# Substitutions in a minibinder for ribosomal protein bS18

The target is small ribosomal subunit protein bS18.

Target sequence: MTNQNQSQTQTTQTVEKVSSRQKKKKRVCSFCVERIYDIDYKDVNRLKKFLTERGKIMPRRTTGNCARHQRQLTRAIKRARILALLPFIVE

Starting binder sequence: SEEEERLRRYLERRVREKRRYISPEELGEIIDEVYPNPSDDEFAEAAAKARRILRRVQRELGQ

Predicted starting complex, target first:
Amino acid sequence: MTNQNQSQTQTTQTVEKVSSRQKKKKRVCSFCVERIYDIDYKDVNRLKKFLTERGKIMPRRTTGNCARHQRQLTRAIKRARILALLPFIVE
Amino acid sequence: SEEEERLRRYLERRVREKRRYISPEELGEIIDEVYPNPSDDEFAEAAAKARRILRRVQRELGQ
């Protein structure tokens, strides 16, 4: 009983600093929004959206994916490359 | 091995049934059927085996 946890948790003060700047197309994990639990490597049109023009896998800060989905995405893209569904790196 | 033989039977059936190129997507479906939930290494090996088998089957079927 004693105490309290209120103590400074203050707050998730984080509220504004977290998503801070207005409209910047802050990216959120689209897989989570769409409730996709597992990413299918055969869904080529979806995977393509996460490759750069040179065929590299976009990093999390660009995709906005959560860590779990980003790992699945990387794995799915690598499998799709193995089956020639997606290109490797374009030079 | 049993998985390799299953791969061969599926691939041979699709080539005989369609008499045409098996798309990478179809190849993925066949691998998923034969290897439920493979590790990454197993997937890469399965893909390599499937391609080797497919080339052999197509050659043997007179394509």

Every structure and outcome here is computed, and none comes from a measurement.

## Round 1: E29R/D32E

Problem: In the binder's second helix, Glu29 rests against target Lys42. Nearby Asp32 forms a salt bridge with that lysine and both touches and hydrogen-bonds to target Tyr41. Would E29R/D32E likely compromise the binder's hold?

Solution: Yes, the predicted hold weakens, and the variant cannot be placed reliably. Arginine may repel Lys42, or the longer glutamate may fit poorly. The starting design remains the parent, the best design so far.

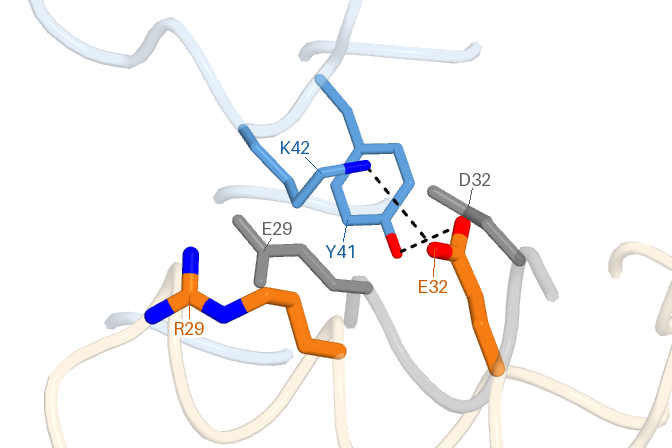
E29R/D32E beside target Tyr41 and Lys42, with old side chains gray, new ones orange and target residues blue. Here and below, any dashes link polar atoms that lie close in one sampled model; a bond that most other predictions lack is treated as absent in the text.

## Round 2: D32H

Problem: Histidine replaces the binder aspartate that engages target Tyr41 and Lys42. Would D32H hurt how the binder sticks?

Solution: Yes, it is predicted to hurt badly, leaving no dependable bound structure. Histidine is bulkier and lacks the negative charge, so it probably forfeits the salt bridge.

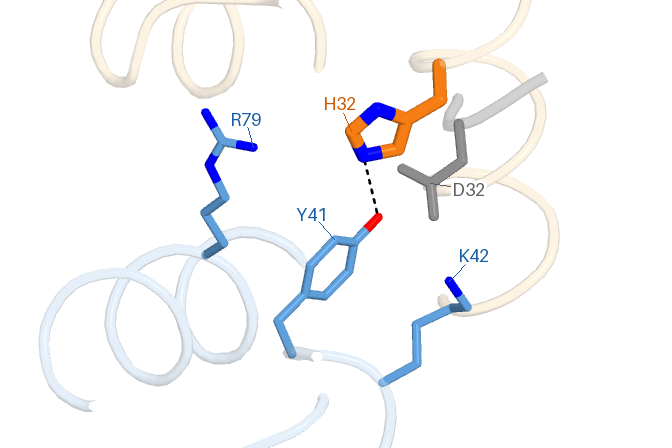
D32H with target Tyr41, Lys42 and Arg79.

## Round 3: G28R/A44G

Problem: Binder Gly28, in the second helix, hydrogen-bonds through its backbone to target Tyr41. Ala44, in the third, grazes target Ile82. How does G28R/A44G affect affinity?

Solution: Predicted affinity falls sharply, and the binder's placement becomes uncertain. Arginine may crowd a close approach to the target, while glycine may loosen the third helix. This round cannot separate the two.

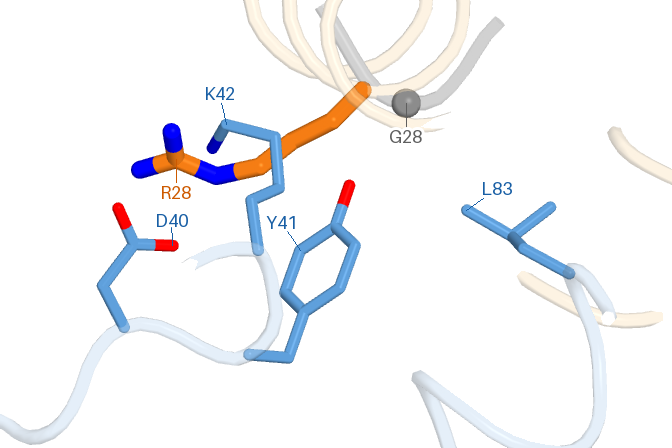
G28R, with the variant laid onto the parent's pose, near target Asp40, Tyr41, Lys42 and Leu83.

## Round 4: R51M

Problem: Arg51, in the binder's third helix, brushes target Ile82, Leu83 and Ala84. Does R51M strengthen the hold?

Solution: No, predicted binding stays roughly where it was, and the parent keeps arginine. Methionine settles against target Leu83, perhaps merely replacing what arginine's long side chain supplied.

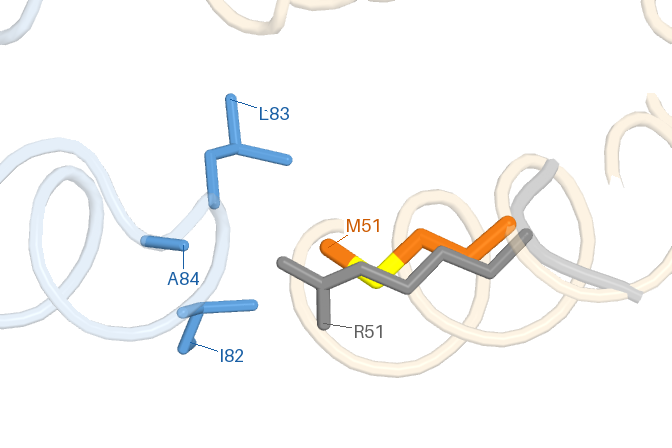
R51M beside target Ile82, Leu83 and Ala84.

## Round 5: E25K

Problem: Glu25, early in the binder's second helix, lies against target Leu85. Is E25K beneficial, detrimental or neutral?

Solution: Beneficial in the prediction, so E25K joins the parent. Lysine makes only glancing contact with target Lys42 and Leu85, which does not explain the gain.

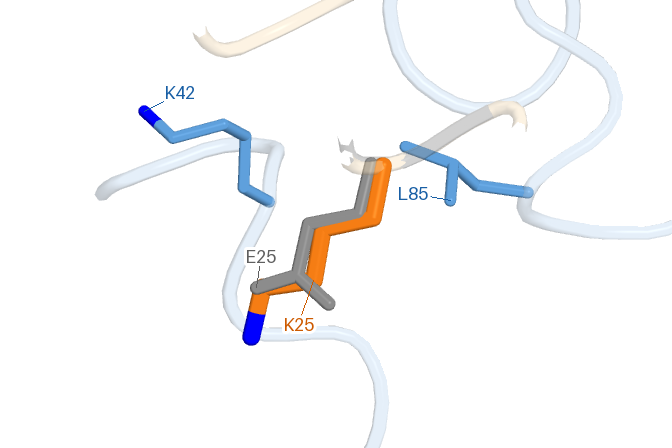
E25K with target Lys42 and Leu85.

## Round 6: I53V

Problem: Ile53, in the binder's third helix, has no lasting contact with the target. Does I53V give a stronger binder, a weaker binder or no change?

Solution: A stronger binder is predicted, and I53V is carried forward. Valine also stays off the target, but binder Ile31 now meets target Leu83. The smaller side chain may let the helices settle differently.

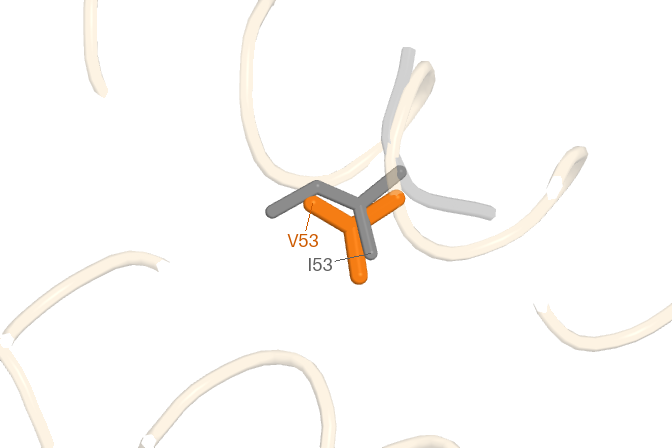
I53V, with no target residue close enough to draw.

## Round 7: K25Q/L27G

Problem: In the binder's second helix, Lys25 skims target Lys42 and Leu85, and Leu27 lightly touches target Leu83. Would K25Q/L27G likely compromise the hold?

Solution: Yes, the predicted loss is large. Gln25 hydrogen-bonds to the backbone of target Lys42, but Gly27 loses touch with the target. Glycine removes hydrophobic bulk and tends to destabilize helices, making it a plausible cause, though neither substitution is tested alone.

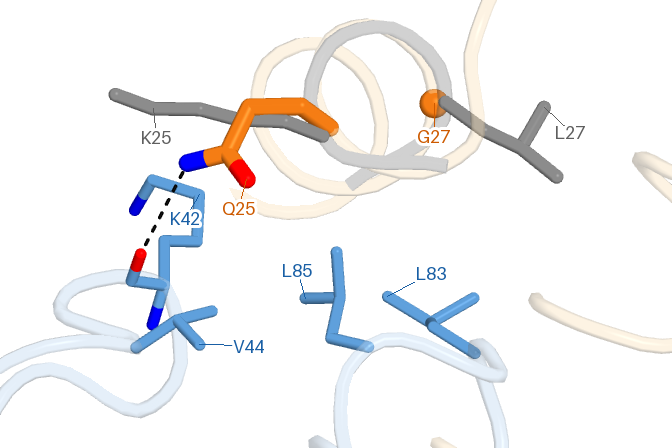
K25Q/L27G with target Lys42, Val44, Leu83 and Leu85.

## Round 8: E3H/S39G/A44V

Problem: Binder Glu3, in the first helix, is off the interface. Loop residue Ser39 hydrogen-bonds through its backbone to target Arg79, and Ala44 grazes target Ile82. Would E3H/S39G/A44V hurt how the binder sticks?

Solution: No, it is predicted to help, and all three enter the parent. His3 stays off the target, Gly39 keeps the backbone bond and Val44 still only grazes Ile82. Glycine might ease the loop's turn, but these unchanged contacts single out no substitution.

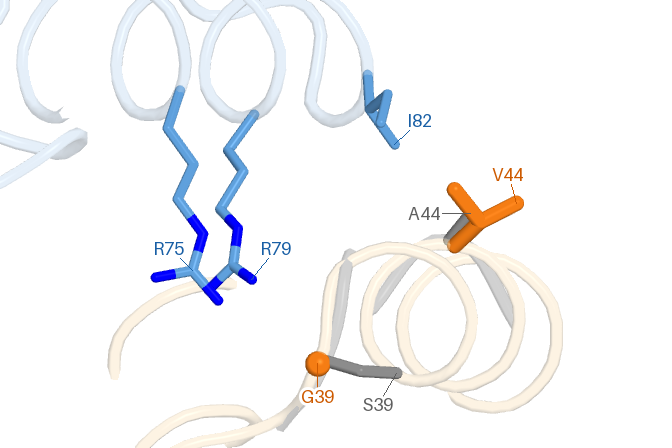
S39G/A44V near target Arg75, Arg79 and Ile82.

## Round 9: F43E/R51M

Problem: Phe43, in the binder's third helix, nestles among target Tyr41, Arg79, Ile82 and Leu83. Binder Arg51 now leans on Leu83 and hydrogen-bonds to the backbone of Ile82. What does F43E/R51M do to affinity?

Solution: Computed affinity drops steeply, with no trustworthy bound arrangement. R51M alone was neutral in an earlier parent, so suspicion falls on F43E, which puts a charge into a largely hydrophobic site.

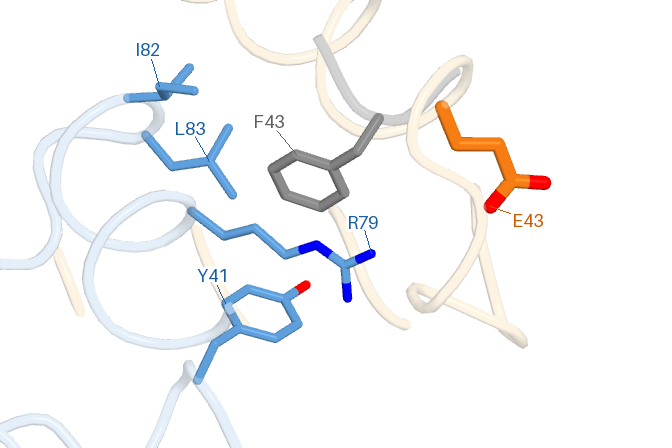
F43E among target Tyr41, Arg79, Ile82 and Leu83.

## Round 10: D41E

Problem: Binder Asp41, near the start of the third helix, makes no persistent target contact. Does D41E strengthen the hold?

Solution: No, modelled binding is about the same, and the parent stands. Glutamate keeps the charge and likewise stays off the target, so it probably changes little.

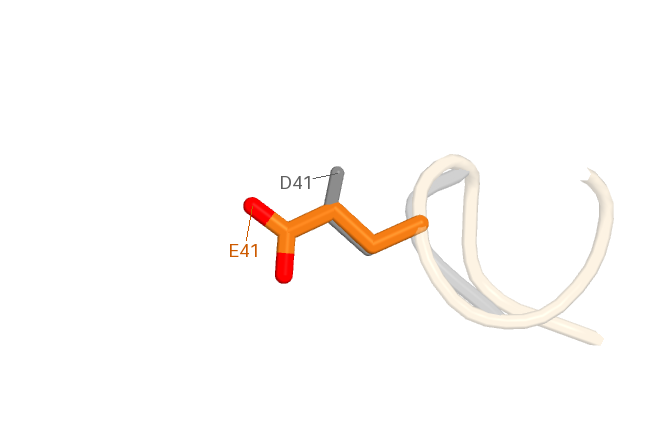
D41E, with no target residue within drawing range.

## Round 11: I31L

Problem: Ile31, in the binder's second helix, sits against target Leu83. Which label fits I31L: beneficial, detrimental or neutral?

Solution: Detrimental, by prediction. Leu31 still meets Leu83, and binder Leu27 now presses against it too, so the contacts do not explain the loss. Isoleucine's branching may simply fit this spot better.

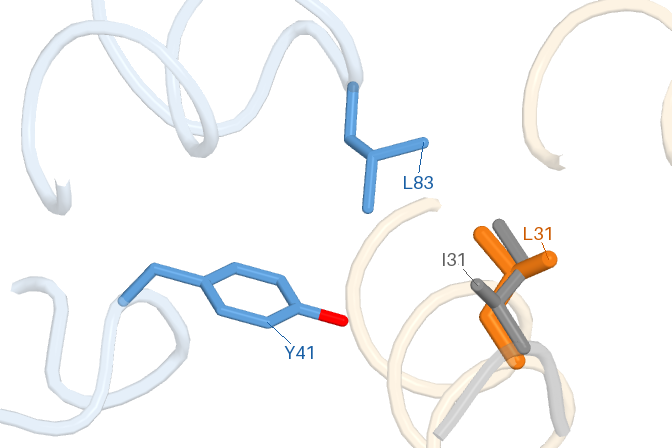
I31L beside target Tyr41 and Leu83.

## Round 12: L27F/G39D

Problem: Binder Leu27 brushes target Leu83, while the backbone of binder Gly39 bonds to target Arg79. Where does L27F/G39D belong: stronger binder, weaker binder or no change?

Solution: A much weaker binder is predicted. Phe27 rests on Leu83, but Asp39 loses the backbone bond and only skims target Arg75 and Arg79. Binder Asp40 also stops lying against Arg75. A disturbed loop may outweigh any added charge attraction, although Phe27 could share the blame.

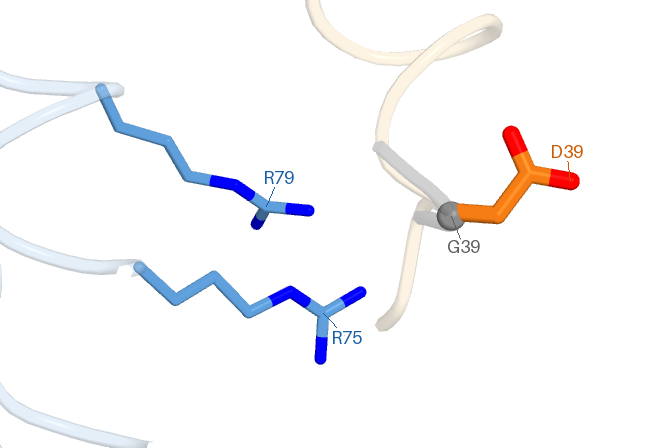
G39D near target Arg75 and Arg79.

## Round 13: G28R

Problem: Binder Gly28, whose backbone bonds to target Tyr41, now changes alone. Would G28R likely compromise the hold?

Solution: Yes, severely in the prediction, and no reliable complex emerges. G28R thus does harm without A44G. The helix probably passes too close to the target here to accommodate arginine.

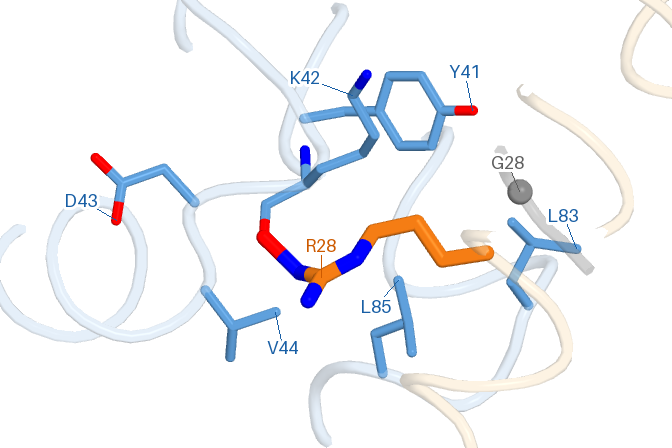
G28R with target Tyr41, Lys42, Asp43, Val44, Leu83 and Leu85.

## Round 14: E29N

Problem: Binder Glu29 lies alongside target Lys42. Would E29N hurt how the binder sticks?

Solution: Yes, it is predicted to hurt. Asparagine still contacts Lys42 but is shorter and uncharged, suggesting that glutamate's reach or charge matters beside this lysine.

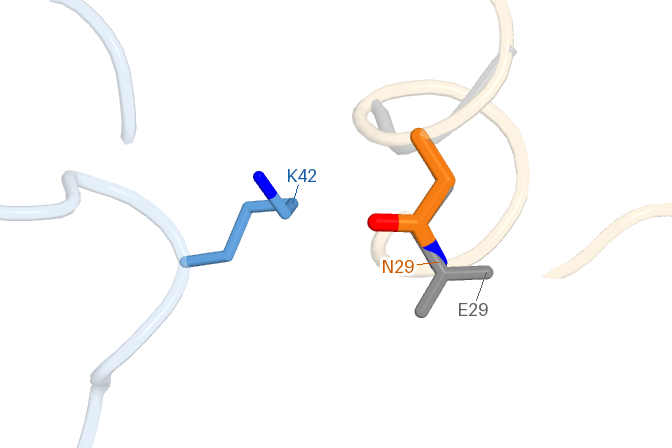
E29N beside target Lys42.

## Round 15: E29D/D32G

Problem: Binder Glu29 and Asp32 both meet target Lys42, and Asp32 also bonds to target Tyr41. How does affinity respond to E29D/D32G?

Solution: Predicted affinity decreases greatly. Asp29 stays against Lys42, but Gly32 loses the salt bridge and hydrogen bond, scarcely reaching Tyr41. Binder Ile31 also loses its packing against target Leu83. Removing the Asp32 side chain is the likelier cause, though it is not isolated here.

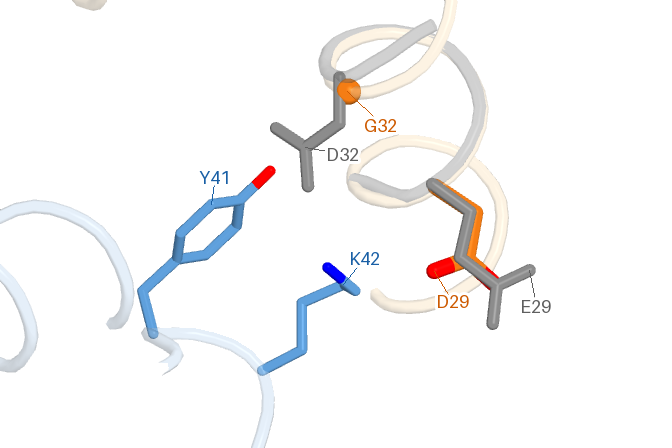
E29D/D32G with target Tyr41 and Lys42.

## Round 16: D32S

Problem: A small hydroxyl side chain replaces binder Asp32, the partner of target Tyr41 and Lys42. Does D32S strengthen the hold?

Solution: No, predicted binding gets far weaker. Serine hydrogen-bonds to both target residues but cannot form a salt bridge. Neutral hydrogen bonds apparently cannot replace a well-placed negative charge here.

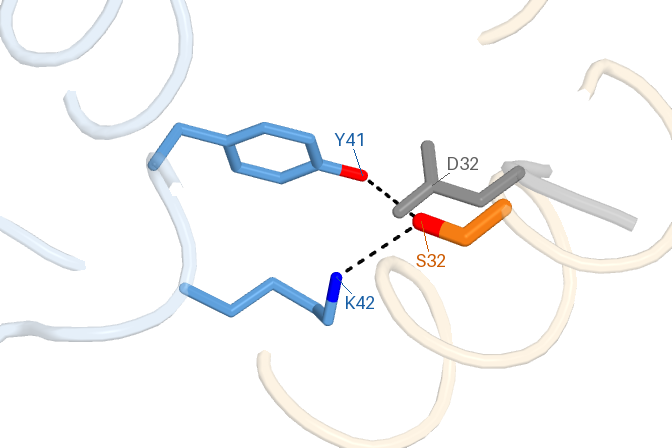
D32S beside target Tyr41 and Lys42.

## Round 17: E12R/Y21P

Problem: Neither Glu12, in the binder's first helix, nor Tyr21, in the following loop, keeps contact with the target. Is E12R/Y21P beneficial, detrimental or neutral?

Solution: Beneficial, as computed, and both join the parent. Neither new residue engages the target, so contacts offer no explanation. Proline may stiffen the loop, or arginine may alter charge interactions within the binder.

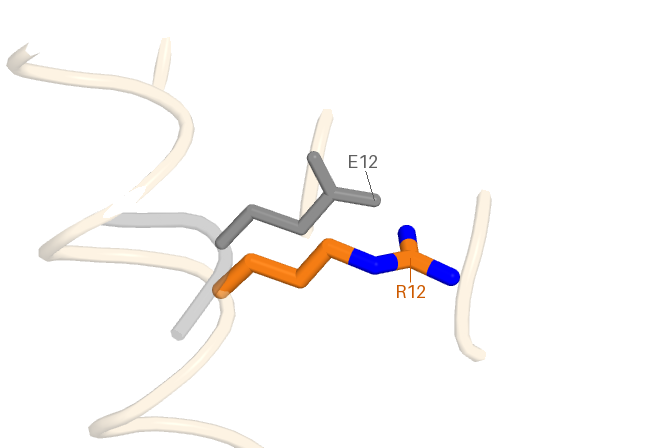
E12R, with no target residue near enough to show.

## Round 18: F43L

Problem: The ring of binder Phe43 contacts target Tyr41, Arg79, Ile82 and Leu83. Does F43L make a stronger binder, a weaker binder or no change?

Solution: A far weaker binder is predicted, with no convincing placement. Hydrophobic character alone seems insufficient, and the site probably needs the broad, flat ring.

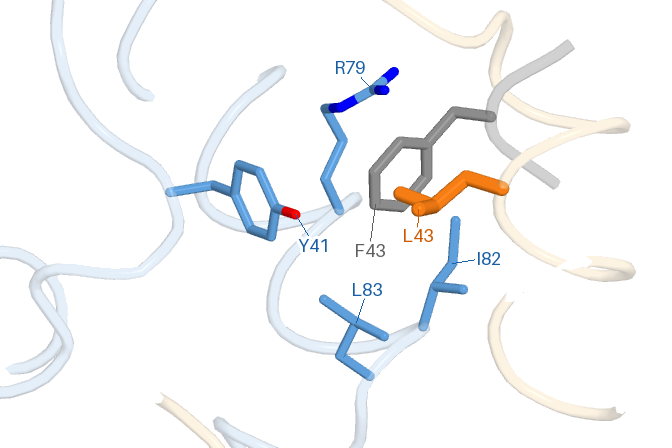
F43L among target Tyr41, Arg79, Ile82 and Leu83.

## Round 19: I31F/G39D/F43L

Problem: Binder Ile31 touches target Leu83, binder Gly39 bonds to target Arg79, and binder Phe43 contacts both, along with target Tyr41 and Ile82. Would I31F/G39D/F43L likely compromise the hold?

Solution: Yes, the expected hold is much weaker, and the bound arrangement is unresolved. F43L alone causes a large loss and could account for this one, so little can be inferred about the other two.

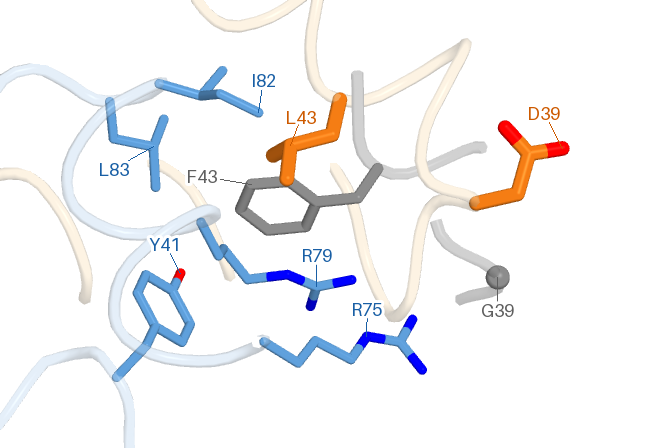
G39D/F43L with target Tyr41, Arg75, Arg79, Ile82 and Leu83.

## The resulting design

The best design is the parent from round 17, carrying E3H/E12R/Y21P/E25K/S39G/A44V/I53V. It is predicted to bind far better than the start, with a confidently modelled interface.

Final sequence: SEHEERLRRYLRRRVREKRRPISPKELGEIIDEVYPNPGDDEFVEAAAKARRVLRRVQRELGQ

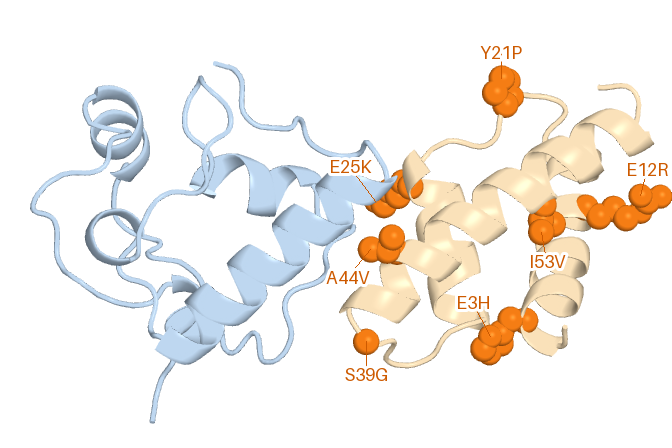
The final complex, with the target pale blue, the binder pale orange and side chains that differ from the start as orange spheres.

## What bS18 wants from a binder

The predictions favor phenylalanine at binder position 43, spanning target Tyr41, Arg79, Ile82 and Leu83, and aspartate at 32, engaging target Tyr41 and Lys42. That aspartate is preferred despite the nearby like charge of target Asp40. Along the binder's second helix, they favor glycine at 28 for a close backbone approach, glutamate at 29 beside target Lys42, and isoleucine at 31 against target Leu83. Binder Pro24 and Lys25 extend this surface to target Leu85 and Lys42, respectively.

In the final model, the backbones of binder Pro38 and Gly39 bond to target Arg79, and binder Asp40 forms salt bridges with target Arg75 and Arg79. Binder Arg51 reaches target Leu83 and the backbone of Ile82.

The predictions argue against losing the ring at 43 or the charge at 32, and against arginine at 28. Glycine or phenylalanine at 27 and aspartate at 39 also warrant caution, though they appear only in combinations. The predicted gains come from the interface's edges and beyond, with its central side chains left intact.